Mutating a minibinder against a Bacteroidaceae four-helix bundle

The starting design is a 93-residue helical minibinder that lays its first helix, the following loop and part of its second helix against a four-helix bundle protein from Bacteroidaceae. All structures and effects on binding described here come from computer prediction, not laboratory testing.

Target sequence: MALTEELPIYRATYRLLNMLIRATQDFPRFYRYSLGTRMVDICLDMSMLLYKANSSYEKVELIREFLAKFGMLQMLLRVCAEQQVIDTKKVTVFALEMEKIGKQSTGWKQYNEKGQAKNGIKQ

Starting design: SLSKKELKEDLDFIELIIELLQNWVEDMEDGGDPFSMSDEELEILISGFSPELRRALRRMVRAMKKNNVEGLKEIKEGFKKIYRKVKDELDKQ

Structure prediction before any mutation:
């Protein structure tokens, strides 16, 4: 079992967290506590879910929860772009990093779903 | 020509992309998974950039899809050159 910090998905999520913290520092006050803090908290939750999933034999539900929070973060970033709180060029940087996270987490979920089926564990 | 605001936005973007490229090269050297964004998704995502930046981003995504570490290192150097050009233009304004 690899340390969580060594996982590519954790490294990508950690980079995303740092990118969000830096971007939200420049938010106007109106958006900082409604969108900025929310996105950082969601990304922190995603990181915590990776720690839990890495230490669990039954990872699928935890990864599913990770994916749900990830989708919420994608929606909030779109809102930020539409409200012009984040310039659209920075949104592209987020989207590229998030594409890696989305594919890695989906692949990890599918891998564990196969393992659960082989062991007779519920899908 | 680009406004002072647009040039600053380009510089901020290029700084972030260079930093990200360094991290992605390191991930790929550790055996990371291939990138999988479709060409259609990419074109929508980059439609607001200059022709030069769009070309660089297309090359970057293609290199990422192939886990082409050497290509990404070259592309990172290309973004540094673009950064200097944009910085020089901003300083003239």
């Amino acid at each position: 079992m690899a340390l969580t910090e060594e996982l590519p998905i954790y490294r990508a999520t950690y980079r995303l967290l740092n990118m969000l913290i830096r971007a939200t520092q420049d938010f106007p006050r109106f958006y900082r506590y409604s969108l900025g803090t929310r996105m950082v908290d969601i990304c922190l939750d995603m990181s915590m879910l990776l720690y839990k999933a890495n230490s669990s034999y039954e990872k699928v539900e935890l990864i599913r929860e990770f994916l749900a929070k990830f989708g919420m973060l994608q929606m909030l970033l779109r809102v930020c772009a539409e409200q012009q709180v984040i310039d659209t060029k920075k949104v592209t940087v987020f989207a590229l990093e998030m594409e890696k996270i989305g594919k890695q987490s989906t692949g990890w979920k599918q891998y564990n779903e196969k393992g659960q089926a082989k062991n007779g564990i519920k899908q | 020509s680009l406004s002072k605001k647009e040039l600053k936005e380009d510089l901020d973007f290029i700084e972030l992309i260079i930093e990200l490229l360094q991290n992605w090269v390191e991930d790929m050297e550790d055996g990371g998974d291939p990138f999988s964004m479709s060409d259609e998704e990419l074109e929508i995502l980059i439609s607001g950039f200059s022709p030069e930046l769009r070309r660089a981003l297309r090359r970057m995504v293609r290199a990422m899809k192939k886990n082409n570490v050497e290509g990404l290192k070259e592309i990172k150097e290309g973004f540094k050159k673009i950064y200097r050009k944009v910085k020089d233009e901003l300083d003239k304004q």

The binder covers a hydrophobic strip on the target around Val93 and Leu96. Charged target residues border it, including Arg11, Arg15, Arg22, Lys89, Glu97, Glu99 and Lys100. The starting design is the first lead.

1. Q: Binder Leu45, in helix 2, packs against target Ala95 and makes a backbone hydrogen bond to Thr92. Does the L45F mutant retain less predicted affinity than the current lead? A: Yes, far less. The model cannot place it reliably on the target. Perhaps the rigid ring is too bulky for this spot. Leu45 stays.

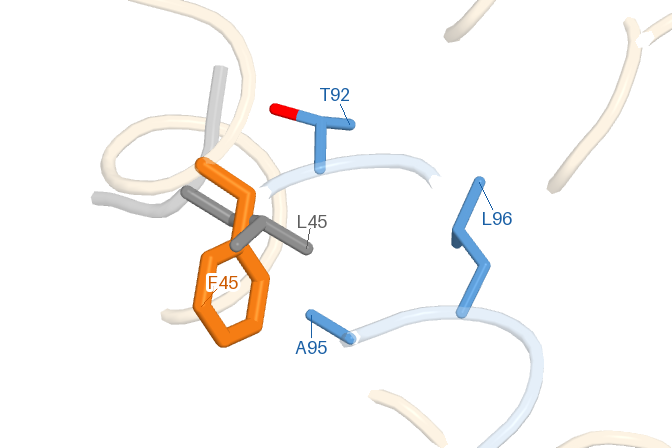
L45F beside target Thr92, Ala95 and Leu96, with the old side chain gray, the new one orange and target residues blue. Here and below, any dashes link polar atoms that lie close in one sampled model; the text follows the consensus of the predictions, so the two can differ.

2. Q: Binder Glu9, in helix 1, sits near the like charge of target Asp87, while loop residue Phe49 rests on target Lys89 and Thr92. Do E9D and F49L together strengthen predicted binding? A: Yes, and this mutant becomes the lead. Asp9 only grazes target Lys90, and Leu49 packs against target Thr88 and Lys89. Binder Leu20 gains contact with target Leu96 as binder Trp24 loses it. The shorter acid may ease repulsion, or leucine may fit better; neither is tested alone.

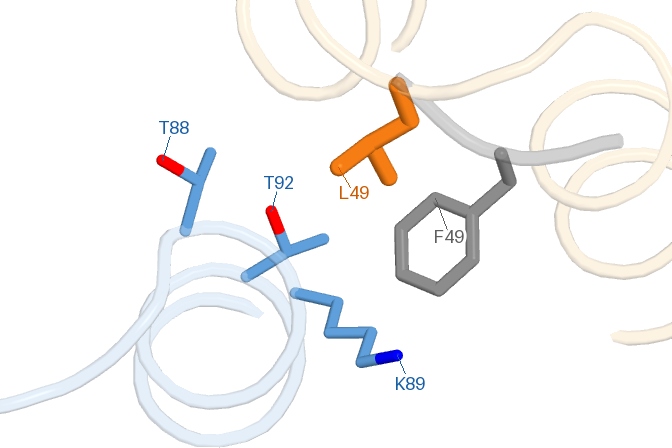
F49L with target Thr88, Lys89 and Thr92.

3. Q: Binder Asp9 skims target Lys90, and Phe13, a helical turn away, lies on target Lys89 and Val93. Claim: the D9Y/F13A mutant is predicted to outperform the current lead. Agree or disagree? A: Disagree; it fares far worse. Tyr9 reaches target Asp87, but Ala13 touches only Lys89. Uncovering hydrophobic Val93 is a plausible cost, though the tyrosine could also contribute.

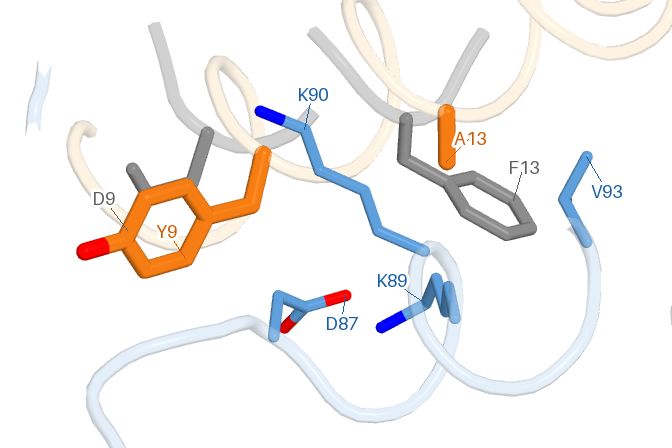
F13A and D9Y with target Asp87, Lys89, Lys90 and Val93.

4. Q: Binder Asp30, late in helix 1, forms a salt bridge with target Arg11. Is D30E expected to lower affinity? A: No, it stays about the same. Glu30 makes the same bridge, so the flexible arginine probably accommodates either length. The lead keeps Asp30.

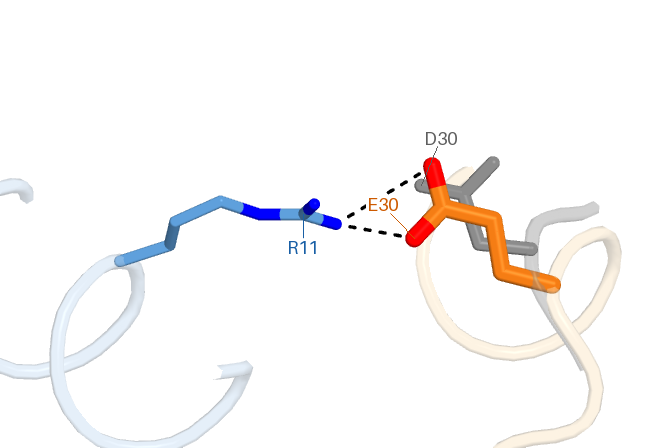
D30E with target Arg11.

5. Q: Binder Leu16, in helix 1, touches target Met19, Lys90 and Val93; loop residue Phe35 covers target Leu96 and Glu99. Do L16R and F35M strengthen modelled binding? A: No, it weakens sharply, and no dependable pose emerges. Arginine may put charge into a greasy patch near a lysine, and methionine lacks the ring's broad face. Their effects cannot be separated.

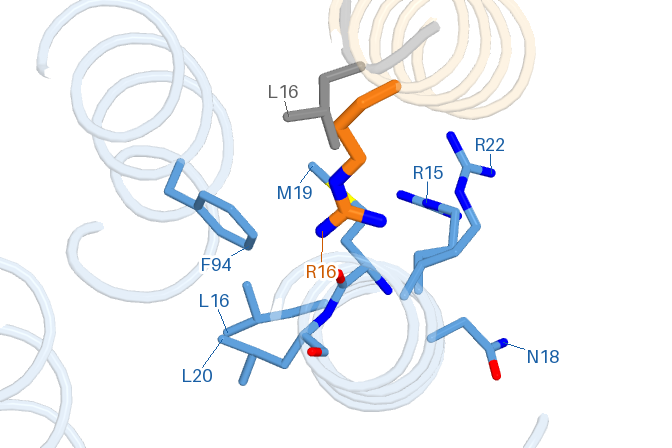
L16R, overlaid on the earlier pose, near target Arg15, Met19, Arg22 and Phe94.

6. Q: Binder Trp24, in helix 1, leans on target Lys100. Claim: W24I improves predicted binding. Agree or disagree? A: Disagree; it is far worse, and the docking becomes uncertain. A short, branched side chain probably cannot replace the flat indole against the lysine's hydrocarbon stem.

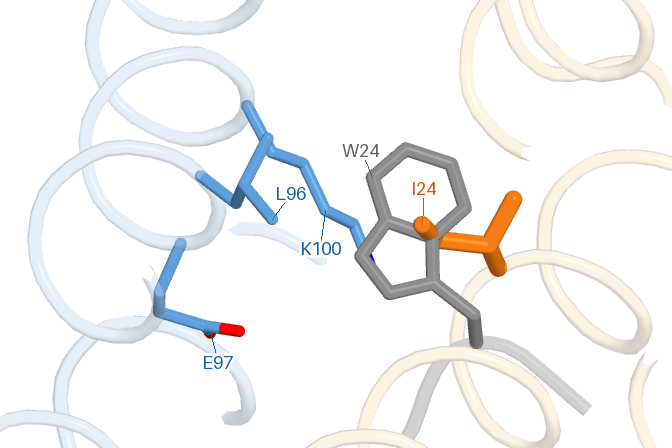
W24I with target Leu96, Glu97 and Lys100.

7. Q: Binder Leu20, midway along helix 1, contacts target Val93, Leu96 and Glu97, and binder Leu49 contacts target Thr88 and Lys89. Does the L20I/L49F mutant hold less predicted affinity than the current lead? A: Yes, it holds less. Ile20 loses Leu96, while Phe49 adds target Thr92. Isoleucine's branching may suit the site poorly, or restoring phenylalanine may undo part of the earlier gain.

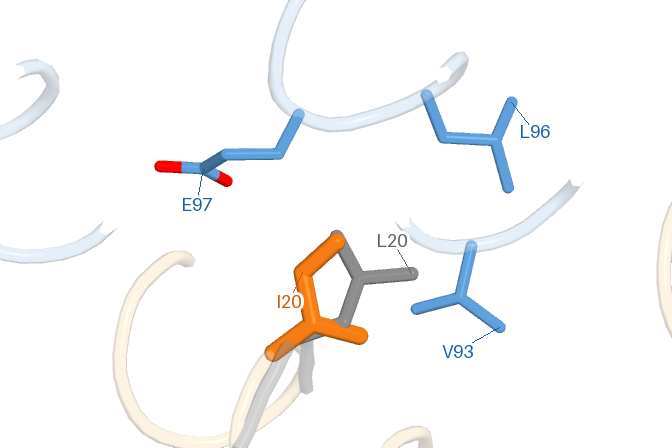
L20I with target Val93, Leu96 and Glu97.

8. Q: Binder Glu15, in helix 1, has no lasting target contact, while Phe35 packs against target Leu96 and Glu99. Do E15Y and F35V strengthen computed binding? A: No, it weakens. Tyr15 settles on target Arg22, which loses its salt bridge to binder Glu19. Val35 barely reaches the target, and binder Leu45 leaves target Leu96. New backbone hydrogen bonds from the loop to Glu99 apparently cannot make up for these losses.

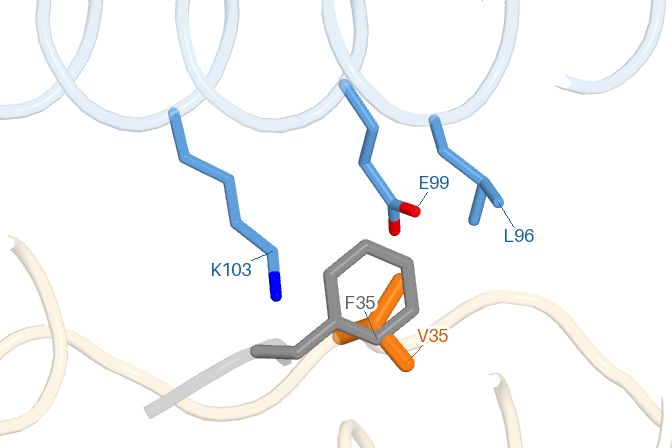
F35V with target Leu96, Glu99 and Lys103.

9. Q: Binder Leu20 still lies against target Val93, Leu96 and Glu97. Claim: the L20Q mutant is a better predicted binder than the current lead. Agree or disagree? A: Agree, and it takes the lead. Gln20 packs on target Met19 and Val93 and hydrogen-bonds to Glu97. Binder Trp24 regains Leu96, and binder Phe35 reaches target Lys100. Glutamine likely suits this boundary because its stem packs while its amide satisfies the acid.

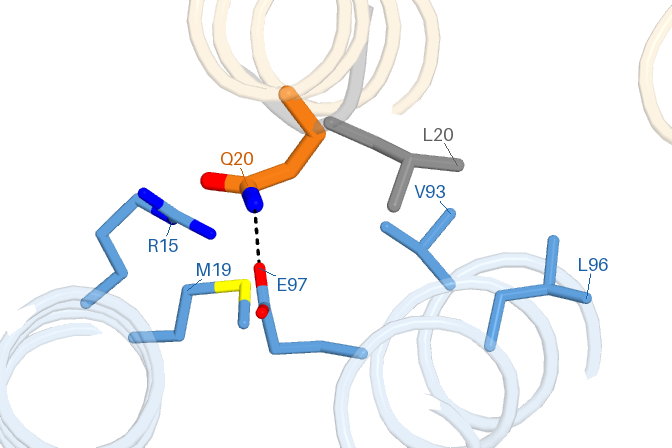
L20Q with target Arg15, Met19, Val93, Leu96 and Glu97.

10. Q: Binder Asp27, in helix 1, forms salt bridges with target Arg15 and Lys100. Does D27E reduce predicted affinity? A: Yes, greatly, and the model finds no convincing placement. The charge is unchanged, so the extra methylene probably fits badly between the two partners.

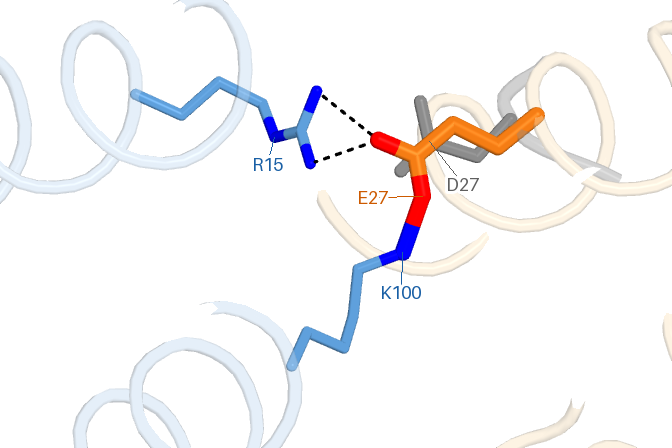
D27E with target Arg15 and Lys100.

11. Q: Binder Phe13 rests on target Lys89 and Val93, and loop residue Met37 on target Leu96 and Glu99. Are F13E and M37N expected to strengthen binding? A: No, it becomes far weaker, without a trustworthy pose. Both mutations put polar groups where hydrophobic ones covered the target's strip, so either could be responsible.

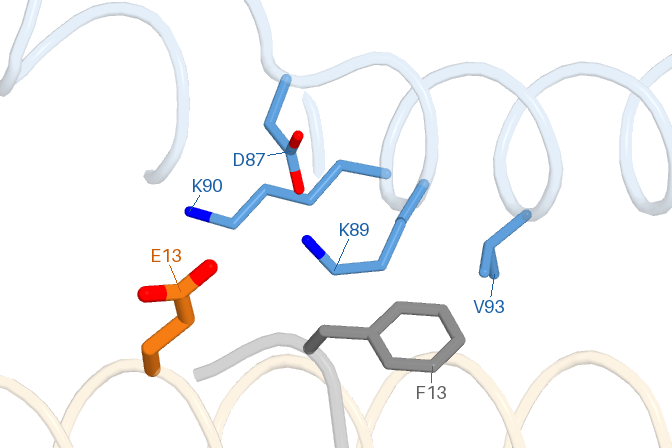
F13E, overlaid on the earlier pose, with target Asp87, Lys89, Lys90 and Val93.

12. Q: Binder Gln20 touches target Met19 and Val93 and hydrogen-bonds to Glu97; loop residue Ser36 brushes target Glu99 and Lys103. Claim: Q20L with S36D improves modelled binding. Agree or disagree? A: Disagree; it is much worse. Leu20 packs against Leu96 and Glu97 without the hydrogen bond. Asp36 makes a backbone hydrogen bond to Glu99 but brings like charges together. Both changes could hurt.

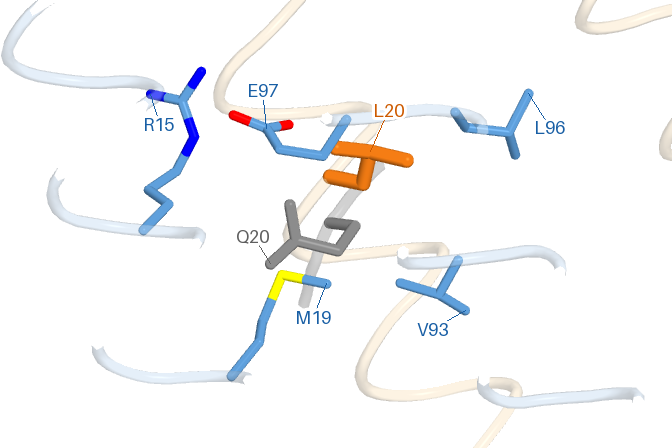
Q20L with target Arg15, Met19, Val93, Leu96 and Glu97.

13. Q: Binder Asp30 pairs with target Arg11, and Ser36 lightly touches target Glu99 and Lys103. Does the D30E/S36D mutant retain less predicted affinity than the current lead? A: No, it holds more and becomes the lead. Glu30 keeps its bridge, while Asp36 now packs against Lys103 and forms a salt bridge with it. D30E alone made little difference on an earlier lead, which points toward Asp36 without isolating it. Mutant 12's loss therefore more likely involves Leu20.

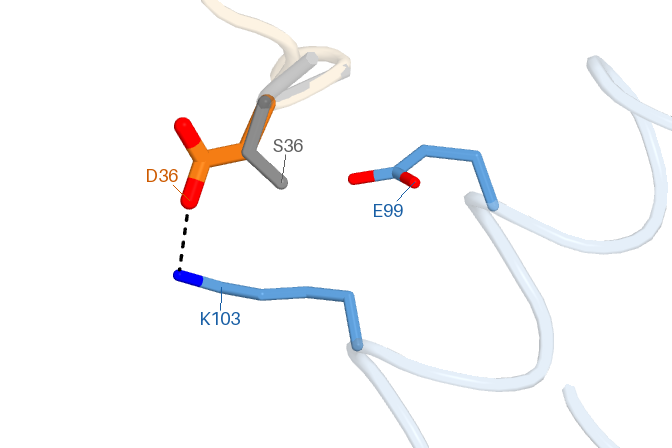
S36D with target Glu99 and Lys103.

14. Q: In this lead, binder Asp27 still bridges target Arg15 and Lys100. Does D27E strengthen predicted binding here? A: No, it falls steeply again. Glu27 makes both salt bridges, so the contacts do not explain the loss. Strain from the longer side chain is one possibility.

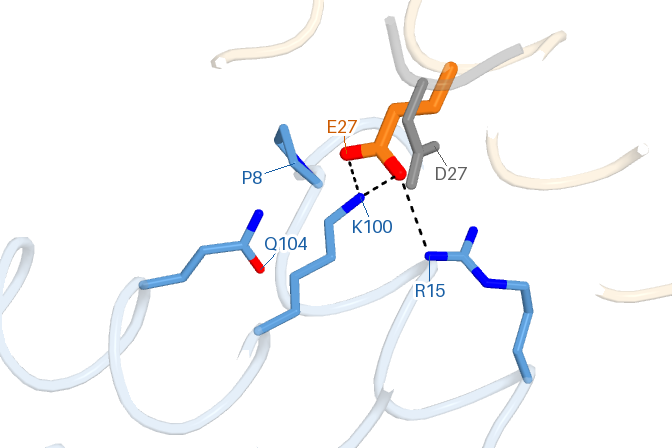
D27E with target Pro8, Arg15, Lys100 and Gln104.

15. Q: Binder Gln20 engages target Met19, Val93 and Glu97, while Ser47, in helix 2, has no steady target partner. Claim: the Q20L/S47A mutant is expected to beat the current lead. Agree or disagree? A: Disagree; it is far worse. Leu20 touches only Glu97, Ala47 gains no partner, and binder Leu16 slips off target Met19 and Lys90. Together with mutants 9 and 12, this suggests that losing glutamine is the main cost.

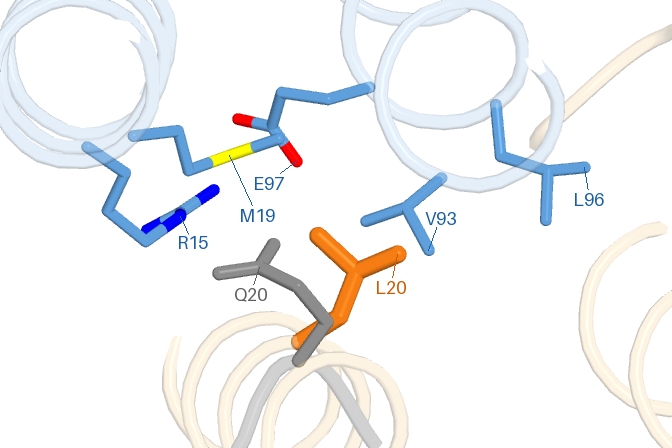
Q20L with target Arg15, Met19, Val93, Leu96 and Glu97.

16. Q: Binder Leu16 nestles against target Met19, Lys90 and Val93. Does L16D lower computed affinity? A: Yes, by a wide margin. Asp16 forms a salt bridge with Lys90 and still touches Val93, but loses Met19. Binder Ile17 and Gln20 both lose Val93, and Gln20 also loses Met19. The new charge pair seems a poor trade for hydrophobic packing.

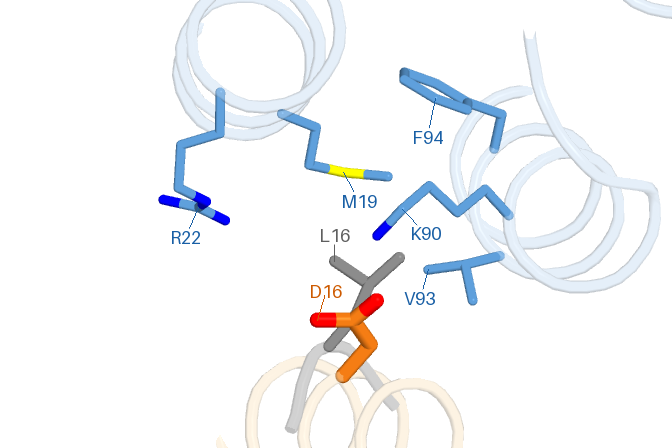
L16D with target Met19, Arg22, Lys90, Val93 and Phe94.

17. Q: Binder Pro34, in the loop after helix 1, makes no persistent target contact. Does P34L strengthen predicted binding? A: No, it weakens. Leu34 reaches target Gln104, but binder Asp36 loses its packing and salt bridge with target Lys103. Proline's rigidity may hold the loop in position.

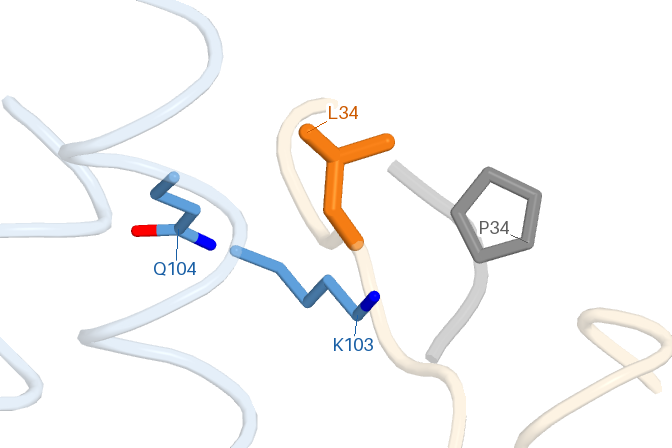
P34L, with the old binder overlaid on the new pose, near target Lys103 and Gln104.

The best design is mutant 13, carrying E9D, L20Q, D30E, S36D and F49L. It is predicted to bind far better than the start, with a confidently modelled interface.

Final design: SLSKKELKDDLDFIELIIEQLQNWVEDMEEGGDPFDMSDEELEILISGLSPELRRALRRMVRAMKKNNVEGLKEIKEGFKKIYRKVKDELDKQ

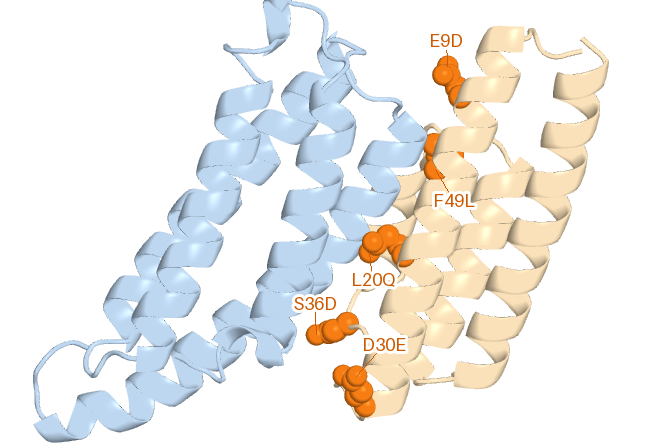
The final complex, with the target pale blue, the binder pale orange and side chains that differ from the start as orange spheres.

The predictions favor a binder that covers the target's hydrophobic strip and complements its charged rim. Binder Leu16, Trp24 and Leu45 provide packing, with Phe13, Phe35 and Met37 supported less directly by paired mutations. Position 20 favors glutamine, whose amide meets target Glu97. Position 27 favors aspartate specifically, between target Arg15 and Lys100, whereas position 30 accepts either acid opposite target Arg11. Binder Asp36 facing target Lys103, and Asp9 with Leu49, belong to favorable pairs whose individual shares remain uncertain. The predictions argue against charge at binder position 16, shrinking the aromatic side chains, enlarging Leu45 to phenylalanine, lengthening Asp27, or replacing Pro34 with leucine.